# A minibinder against a bacterial DUF3304 protein

A histidine in one of the target's loops formed a meeting point for the starting design, which reached it from both its sheet and its helix. The target was a bacterial DUF3304 domain-containing protein, and the design was a 72-residue minibinder. All structures and outcomes described here were computed, and none was measured in an experiment.

Target sequence: MTHRLISSRRWTRRFIALFTLLTLTACDVTNDDRPDPNVAASSLAAYNFSPNGIHEFYVDGTWGSGVGLGSGGGSVCCVMIPRKWLEGLQVTIEWRRGDCSKGVDAEGKSNCRHDPEVPTKILKKTVPIEPYDEPDETQVFFLPHDEIRVYVTKYGAHSPHHPAGLGGARPLTDDEFNEFLQR

Starting design: MSDDENKVPFLFLLKVDGQKYLEVAELTFDEGGYDLEPKKIIELDDDFEMPFEDDDSEELKEKAQEDYRNYR

Backbone model:
Amino acid sequence: MTHRLISSRRWTRRFIALFTLLTLTACDVTNDDRPDPNVAASSLAAYNFSPNGIHEFYVDGTWGSGVGLGSGGGSVCCVMIPRKWLEGLQVTIEWRRGDCSKGVDAEGKSNCRHDPEVPTKILKKTVPIEPYDEPDETQVFFLPHDEIRVYVTKYGAHSPHHPAGLGGARPLTDDEFNEFLQR
Amino acid sequence: MSDDENKVPFLFLLKVDGQKYLEVAELTFDEGGYDLEPKKIIELDDDFEMPFEDDDSEELKEKAQEDYRNYR
């Protein structure tokens, strides 16, 4: 009976496929041999601190993916940025979100992310890139009131070392969690 | 009890150009890292104060991830 061999091969192939998929989610930052020495490839990430889900966004035409409600987003490859920041450096952000002026459910919650009857709003802003010392991840911050900030840094949005001067974090107890959700 | 024990609720204090926000989120840890599921964003006034520990937020996420790995 050779059933063990067949099962082992299927398990091995599934694990290999899973690991391959995980490695493909990372932007390729191991290679910086671009033809222009004054420009670097930068992985693109976003953080959504707005009350709206971001269905998708673009940075100077480079697709950035979608960003869920709240903070944290995966990285995609890649935008091209100067190796040296110069005053006046800008990018154009296009993004799509629900038009939350149209939909509130019976509980008073906005459902603009998931309501098929809520129209999509398309927005575009040209914003400065905040000063950076060296190329690293390019991060788009979606803020309340359709405000945008763009940073280039190795620090995540939740690090107190982030150039925005972001604060700290702590875990919550279940009681604290529920209390904050009631606010 | 039967809740998913790899989920840890977190509070983040975020400050962007002097504007303060609180993010209430859940971190779901697994073998390869964690996923952050945001639950609520609370925009704060300049005079809001919340005591936070001195730890880096990345350090706190790593600690929660490490606690998950050691618990299982």

That histidine was target H158. Nearby, the binder's first strand made backbone hydrogen bonds with target G167, G168, R170 and L172. Its second and third strands reached target F49, L69 and the helix bearing F177, F180 and L181. Each step altered the binder that ranked highest at the time, called the current lead.

## The binder's first and third strands

Step 1 combined L to I at position 11 with K to R at position 40. Binder L11 had paired with the backbone of target R170 and rested against L172 and F180, while binder K40 had hydrogen bonded to the backbone of target L181 and R183. The variant ranked worse than the starting design, which remained the current lead. It could not be placed reliably on the target, and this step alone could not separate the two changes.

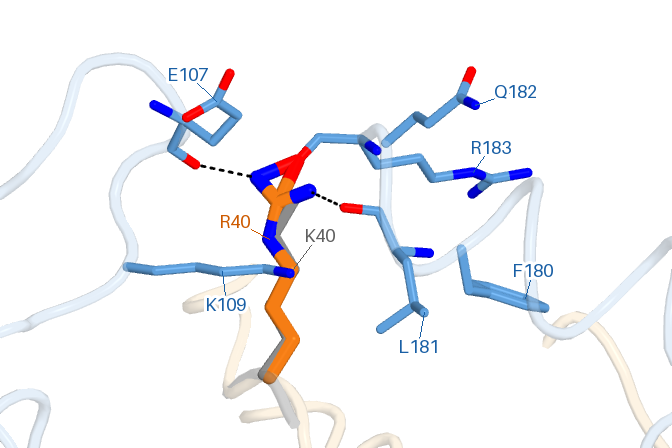
K to R at position 40, with the old side chain in gray, the new one in orange, and target residues including L181 and R183 in blue. In every panel, a dashed line is a polar contact in that particular model; the text follows the consensus of the predictions, so the two can differ.

Step 2 made two changes, V to L at position 16 and P to T at position 38. Binder V16 had touched target L143 and R149, and binder P38 had lain against target L69 and G70. Computed binding went up, and both changes were carried forward. The binder shifted, with L16 now meeting target F141, L143 and A164, while T38 kept the proline's neighbors and added a hydrogen bond to the backbone of target L69. A longer reach into a hydrophobic patch or the new polar bond may have helped, but neither was tested alone.

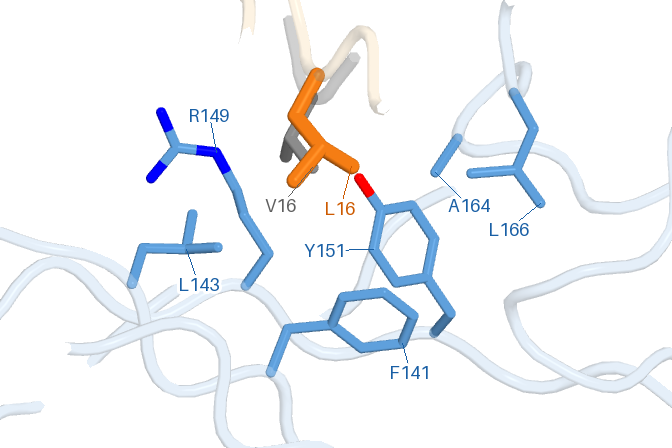
V to L at position 16, with target F141, L143, R149 and A164.

Step 3 changed I to S at position 41, where the isoleucine had sat against target F49. The variant scored far below the current lead and was dropped. No dependable binding arrangement emerged. Serine is small and polar, so it probably left the aromatic ring without a well-fitting nonpolar partner.

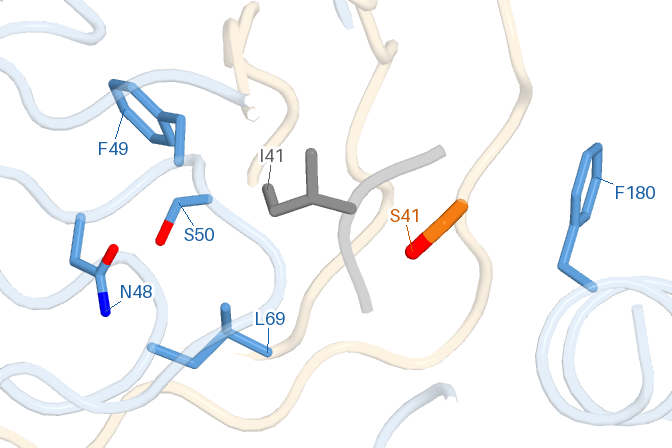
I to S at position 41, overlaid on the earlier design's pose, with target F49, L69 and F180.

## The binder's helix and the loop before it

Step 4 changed R to K at position 69, a helix position that had only grazed target Y155 and H161. The change was expected to reduce affinity, so the arginine stayed. The lysine made no lasting contact, although binder L60 gained one with target R170. Such marginal contacts did not explain the decline.

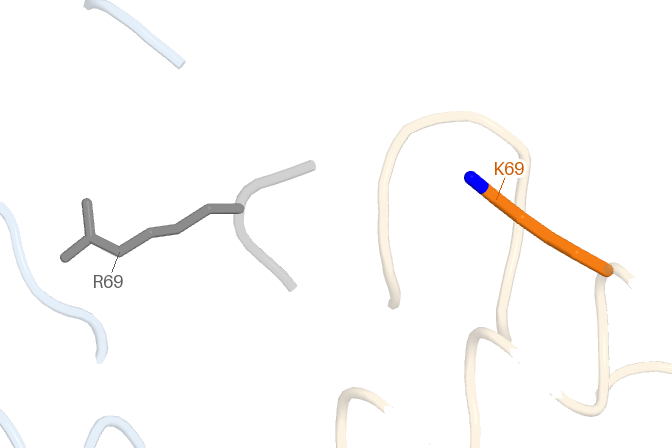
R to K at position 69, with the old binder overlaid on the new pose.

Step 5 changed P to D at position 51, in the loop where the proline had leaned on target F180. This design ranked better and became the current lead. The aspartate just brushed target R170, binder D56 regained a contact with target P160, and binder K61 lost one with target G168. A freer loop backbone or a negative charge near the arginine may have helped, though the contacts established neither.

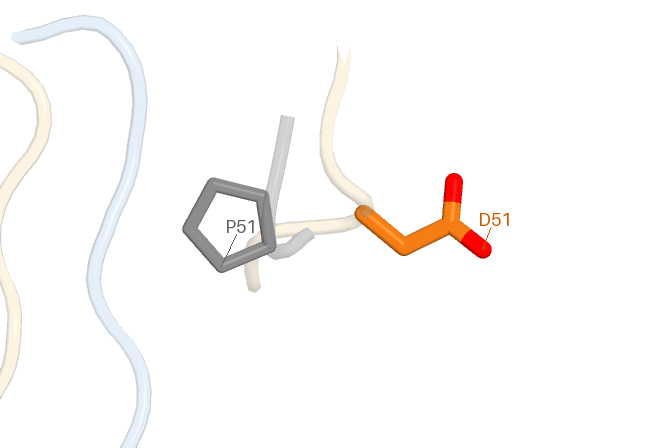
P to D at position 51, with the previous binder superimposed on the new pose.

## Around target F49, H158 and F177

Step 6 paired E to Q at position 23 with E to A at position 53. Binder E23 had touched target F49 and H158 and hydrogen bonded to the histidine, while binder E53 had paired with the backbone of target A169. Computed binding went down sharply, and neither change was kept. Binder Q23 still touched target F49 but bonded to the backbone of G70 in place of H158, and binder A53 hardly reached target A169. Either lost hydrogen bond could have mattered.

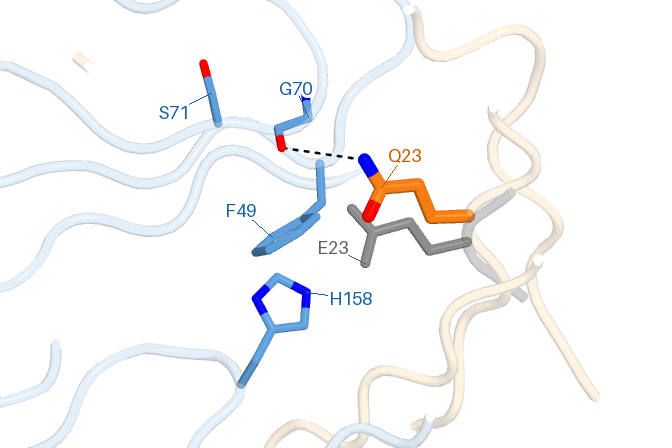
E to Q at position 23, with target F49, G70, S71 and H158.

Step 7 combined K to R at position 15 with I to F at position 41. Binder K15 had made a backbone hydrogen bond with target G165 and touched G167, and binder I41 had rested on target F49. The pair ranked far worse than the current lead and was set aside. Its placement on the target was uncertain. A phenyl ring may have been too bulky for the space that isoleucine filled, but the arginine could also have been responsible.

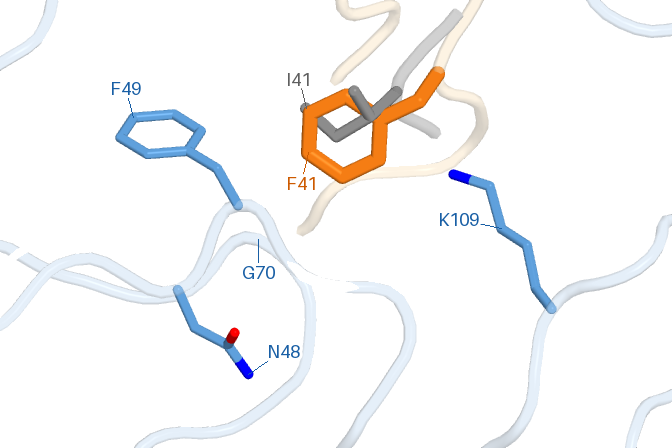
I to F at position 41, with target N48, F49, G70 and K109.

Step 8 changed K to D at position 39, where the lysine had lain along target F177 and L181. The variant scored about level with the current lead, which was retained. The aspartate still touched target F177 and made a backbone hydrogen bond with K109, while binder L16 and E23 lost their contacts with target F141 and F49, respectively. Gains and losses may have balanced, and a positive charge seemed unnecessary here.

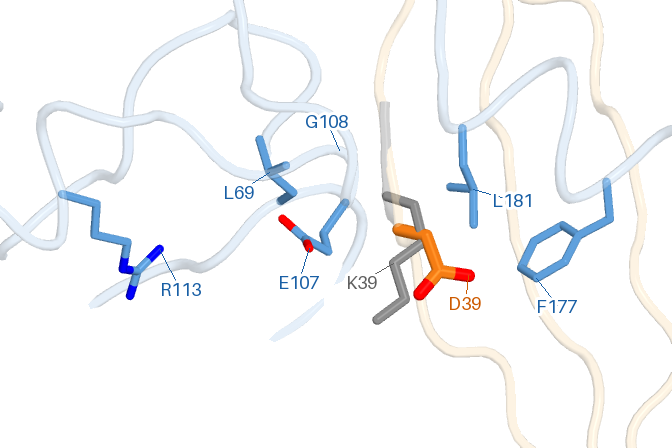
K to D at position 39, with target R113, F177 and L181 among the residues shown.

Step 9 changed E to L at position 23, the glutamate that had touched target F49 and hydrogen bonded to H158. This was expected to reduce affinity greatly, and the glutamate stayed. The prediction gave no trustworthy complex. Leucine offers nonpolar surface but no charge or side-chain hydrogen bond, so the carboxylate's interaction with the histidine was probably important. That reading also fitted step 6, where glutamine had turned to another partner.

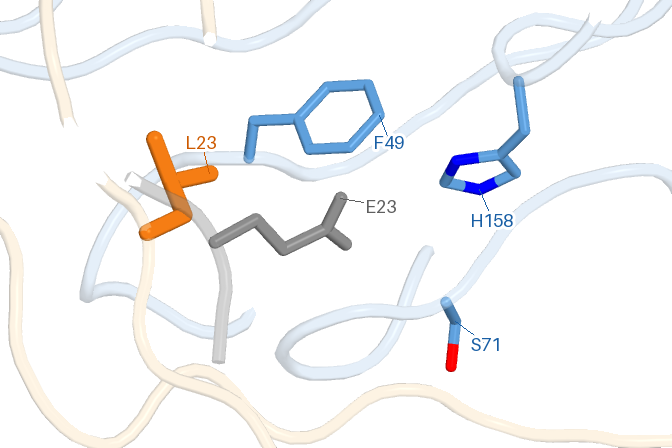
E to L at position 23, with target F49, S71 and H158.

## Along the target strand from G167 to P171

Step 10 changed F to L at position 52, whose ring had covered target G168, A169 and R170. Computed binding was essentially unchanged, and the current lead stood. The leucine reached only target R170. Elsewhere, contacts were traded, with binder I42 gaining target F180 and binder D56 losing target P160, among others. A smaller hydrophobic side chain apparently sufficed in this loop.

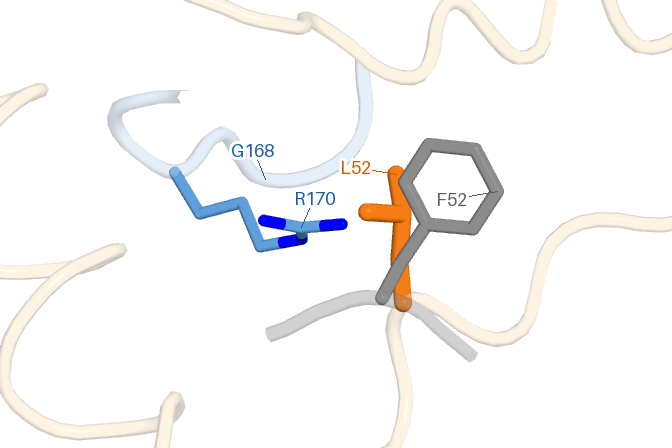
F to L at position 52, with the old binder overlaid on the new pose beside target G168 and R170.

Step 11 brought together V to Y at position 8 and Y to S at position 21. Binder V8 had made only glancing contact with target P171, and binder Y21 had rested against target P144. The variant scored far below the current lead and was not kept. It had no reliably predicted position on the target. Aromatic rings often pack well against proline, so removing Y21 may have been costly, but crowding at position 8 was also possible.

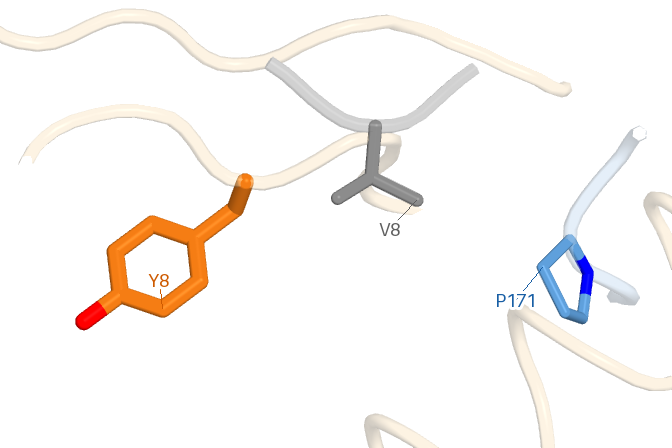
V to Y at position 8, overlaid on the earlier design's pose, with target P171.

Step 12 changed P to N at position 9. The proline had paired with the backbone of target L172 and nestled against L172 and F177. The design ranked worse, so the proline remained. Asparagine preserved the backbone bond and the contact with target F177 but no longer packed against L172, and binder K15, E23 and E26 also lost contacts. Proline's rigid, nonpolar ring probably held this end of the strand in a suitable shape.

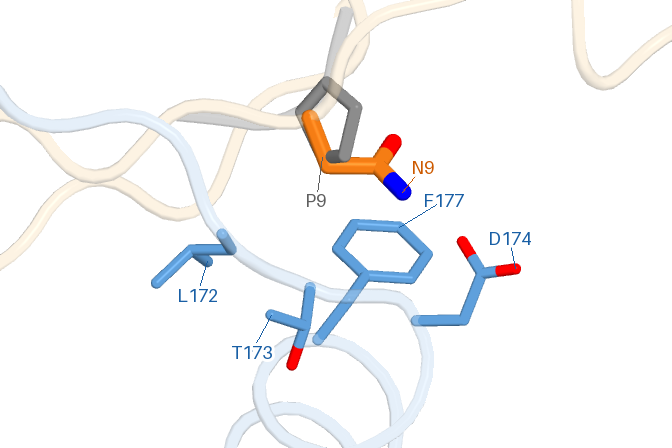
P to N at position 9, with target L172, T173, D174 and F177.

Step 13 changed D to L at position 55, a loop residue with no consistent target contact. The change was expected to enhance affinity and became part of the current lead. The leucine only skimmed target H158, P160 and A169. Binder I42 and F48 gained contacts with target F180, and binder L16 exchanged target A164 for L166, while binder L14 and K15 lost contacts in that region. The benefit may have come indirectly, from removing a charge or resettling the loop, since the leucine's own contacts seemed too light to explain it.

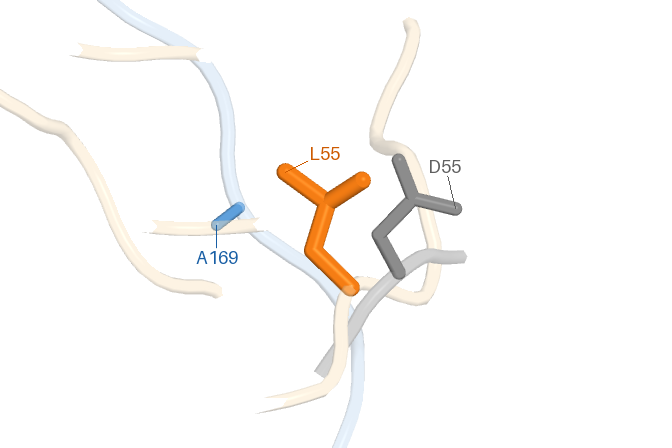
D to L at position 55, with target A169.

## Around target L172 and D174

Step 14 changed R to S at position 72, the binder's C-terminus. The arginine had formed a salt bridge with target D174 and a hydrogen bond to the backbone of L172. The variant ranked about the same, and the current lead kept its arginine. Serine made no persistent contact, which suggested that those polar interactions contributed little, as is common at a mobile chain end.

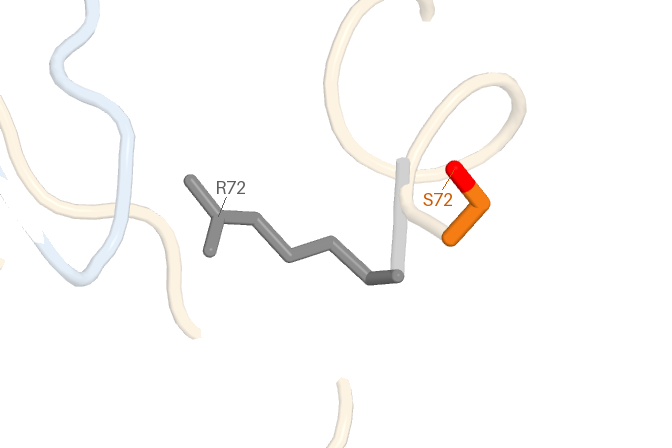
R to S at position 72, with the old binder superimposed on the new pose.

Step 15 combined M to D at position 1 with L to P at position 36. Binder M1 had touched target D174, and binder L36 had pressed against target H158. Computed binding went down steeply, and both changes were discarded. The complex could not be modelled with confidence. Proline may have disrupted the third strand by removing a backbone hydrogen bond donor, or the new aspartate may have repelled target D174.

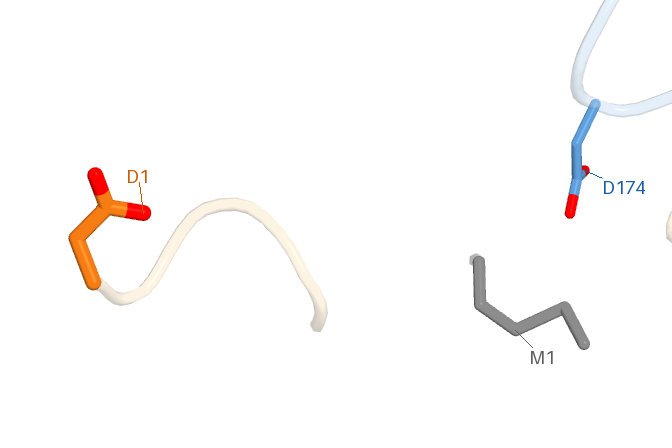
M to D at position 1, overlaid on the earlier design's pose, with target D174.

Step 16 changed P to K at position 9, where the proline had bonded to the backbone of target L172 and touched L172 and F177. The variant scored below the current lead and was dropped. Lysine nevertheless kept all those contacts and added a salt bridge with target D174, so the contacts did not account for the result. Together with the asparagine variant, this suggested that proline's restraint of the backbone was what mattered.

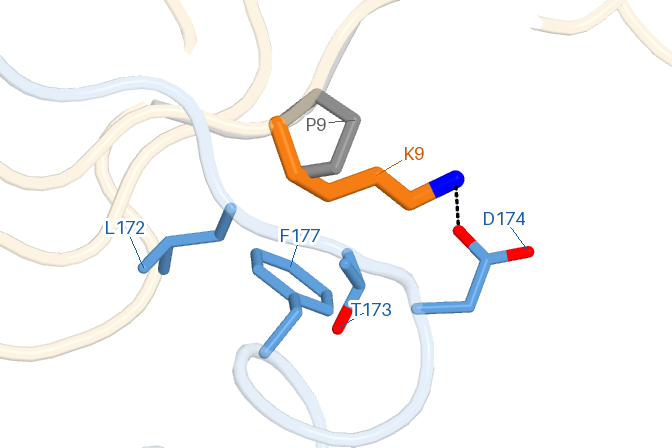
P to K at position 9, with target L172, T173, D174 and F177.

Step 17 changed L to I at position 11 on its own. The leucine had paired with the backbone of target R170 and touched L172 and F180. Computed binding held about steady, and the current lead was unchanged. Isoleucine kept those interactions and also packed against target R170, so either side chain seemed to fit. This pointed to K to R at position 40 as the likelier cause of the decline in step 1, although the surrounding design had changed since then.

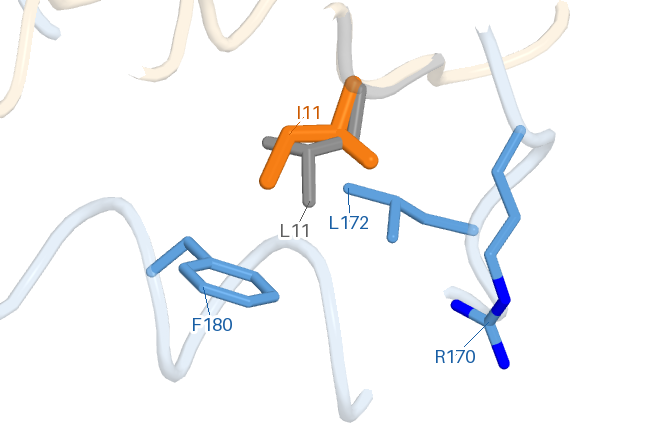
L to I at position 11, with target R170, L172 and F180.

## The interface as a whole

The best design overall came from step 13 and ranked far better than the start. It carried V to L at position 16, P to T at position 38, P to D at position 51 and D to L at position 55, and its interface was predicted with confidence.

Final design: MSDDENKVPFLFLLKLDGQKYLEVAELTFDEGGYDLETKKIIELDDDFEMDFEDLDSEELKEKAQEDYRNYR

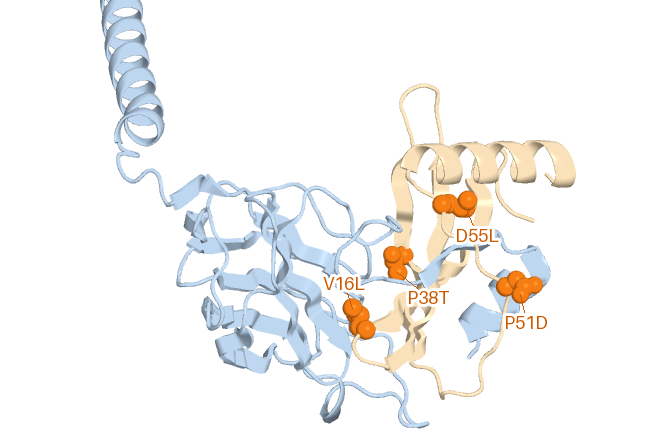
The whole final complex, with the target in pale blue, the binder in pale orange and the side chains that differ from the start as orange spheres.

The predictions favored a binder strand that paired with the target backbone from G167 to L172 through binder positions 9, 11 and 13, with proline at 9 and leucine or isoleucine at 11. The clearest side-chain preferences were glutamate at 23, bonded to target H158, and isoleucine at 41, against target F49. Nonpolar binder residues including V24, I42 and F48 covered the target helix around F180, though they were never varied. Leucine at 16 and threonine at 38 were favored as a pair, as were aspartate at 51 and leucine at 55 individually. Positions 39, 52 and 72 each tolerated the one replacement tried.

The predictions argued against leucine at binder position 23, serine at 41, asparagine or lysine at 9, and lysine at 69. Arginine at 40, phenylalanine at 41, proline at 36 and serine at 21 were also suspect, but appeared only alongside other changes. Overall, the modelled interface favored a well-shaped strand, fitted hydrophobic contacts and an acidic partner for target H158 over salt bridges to target D174.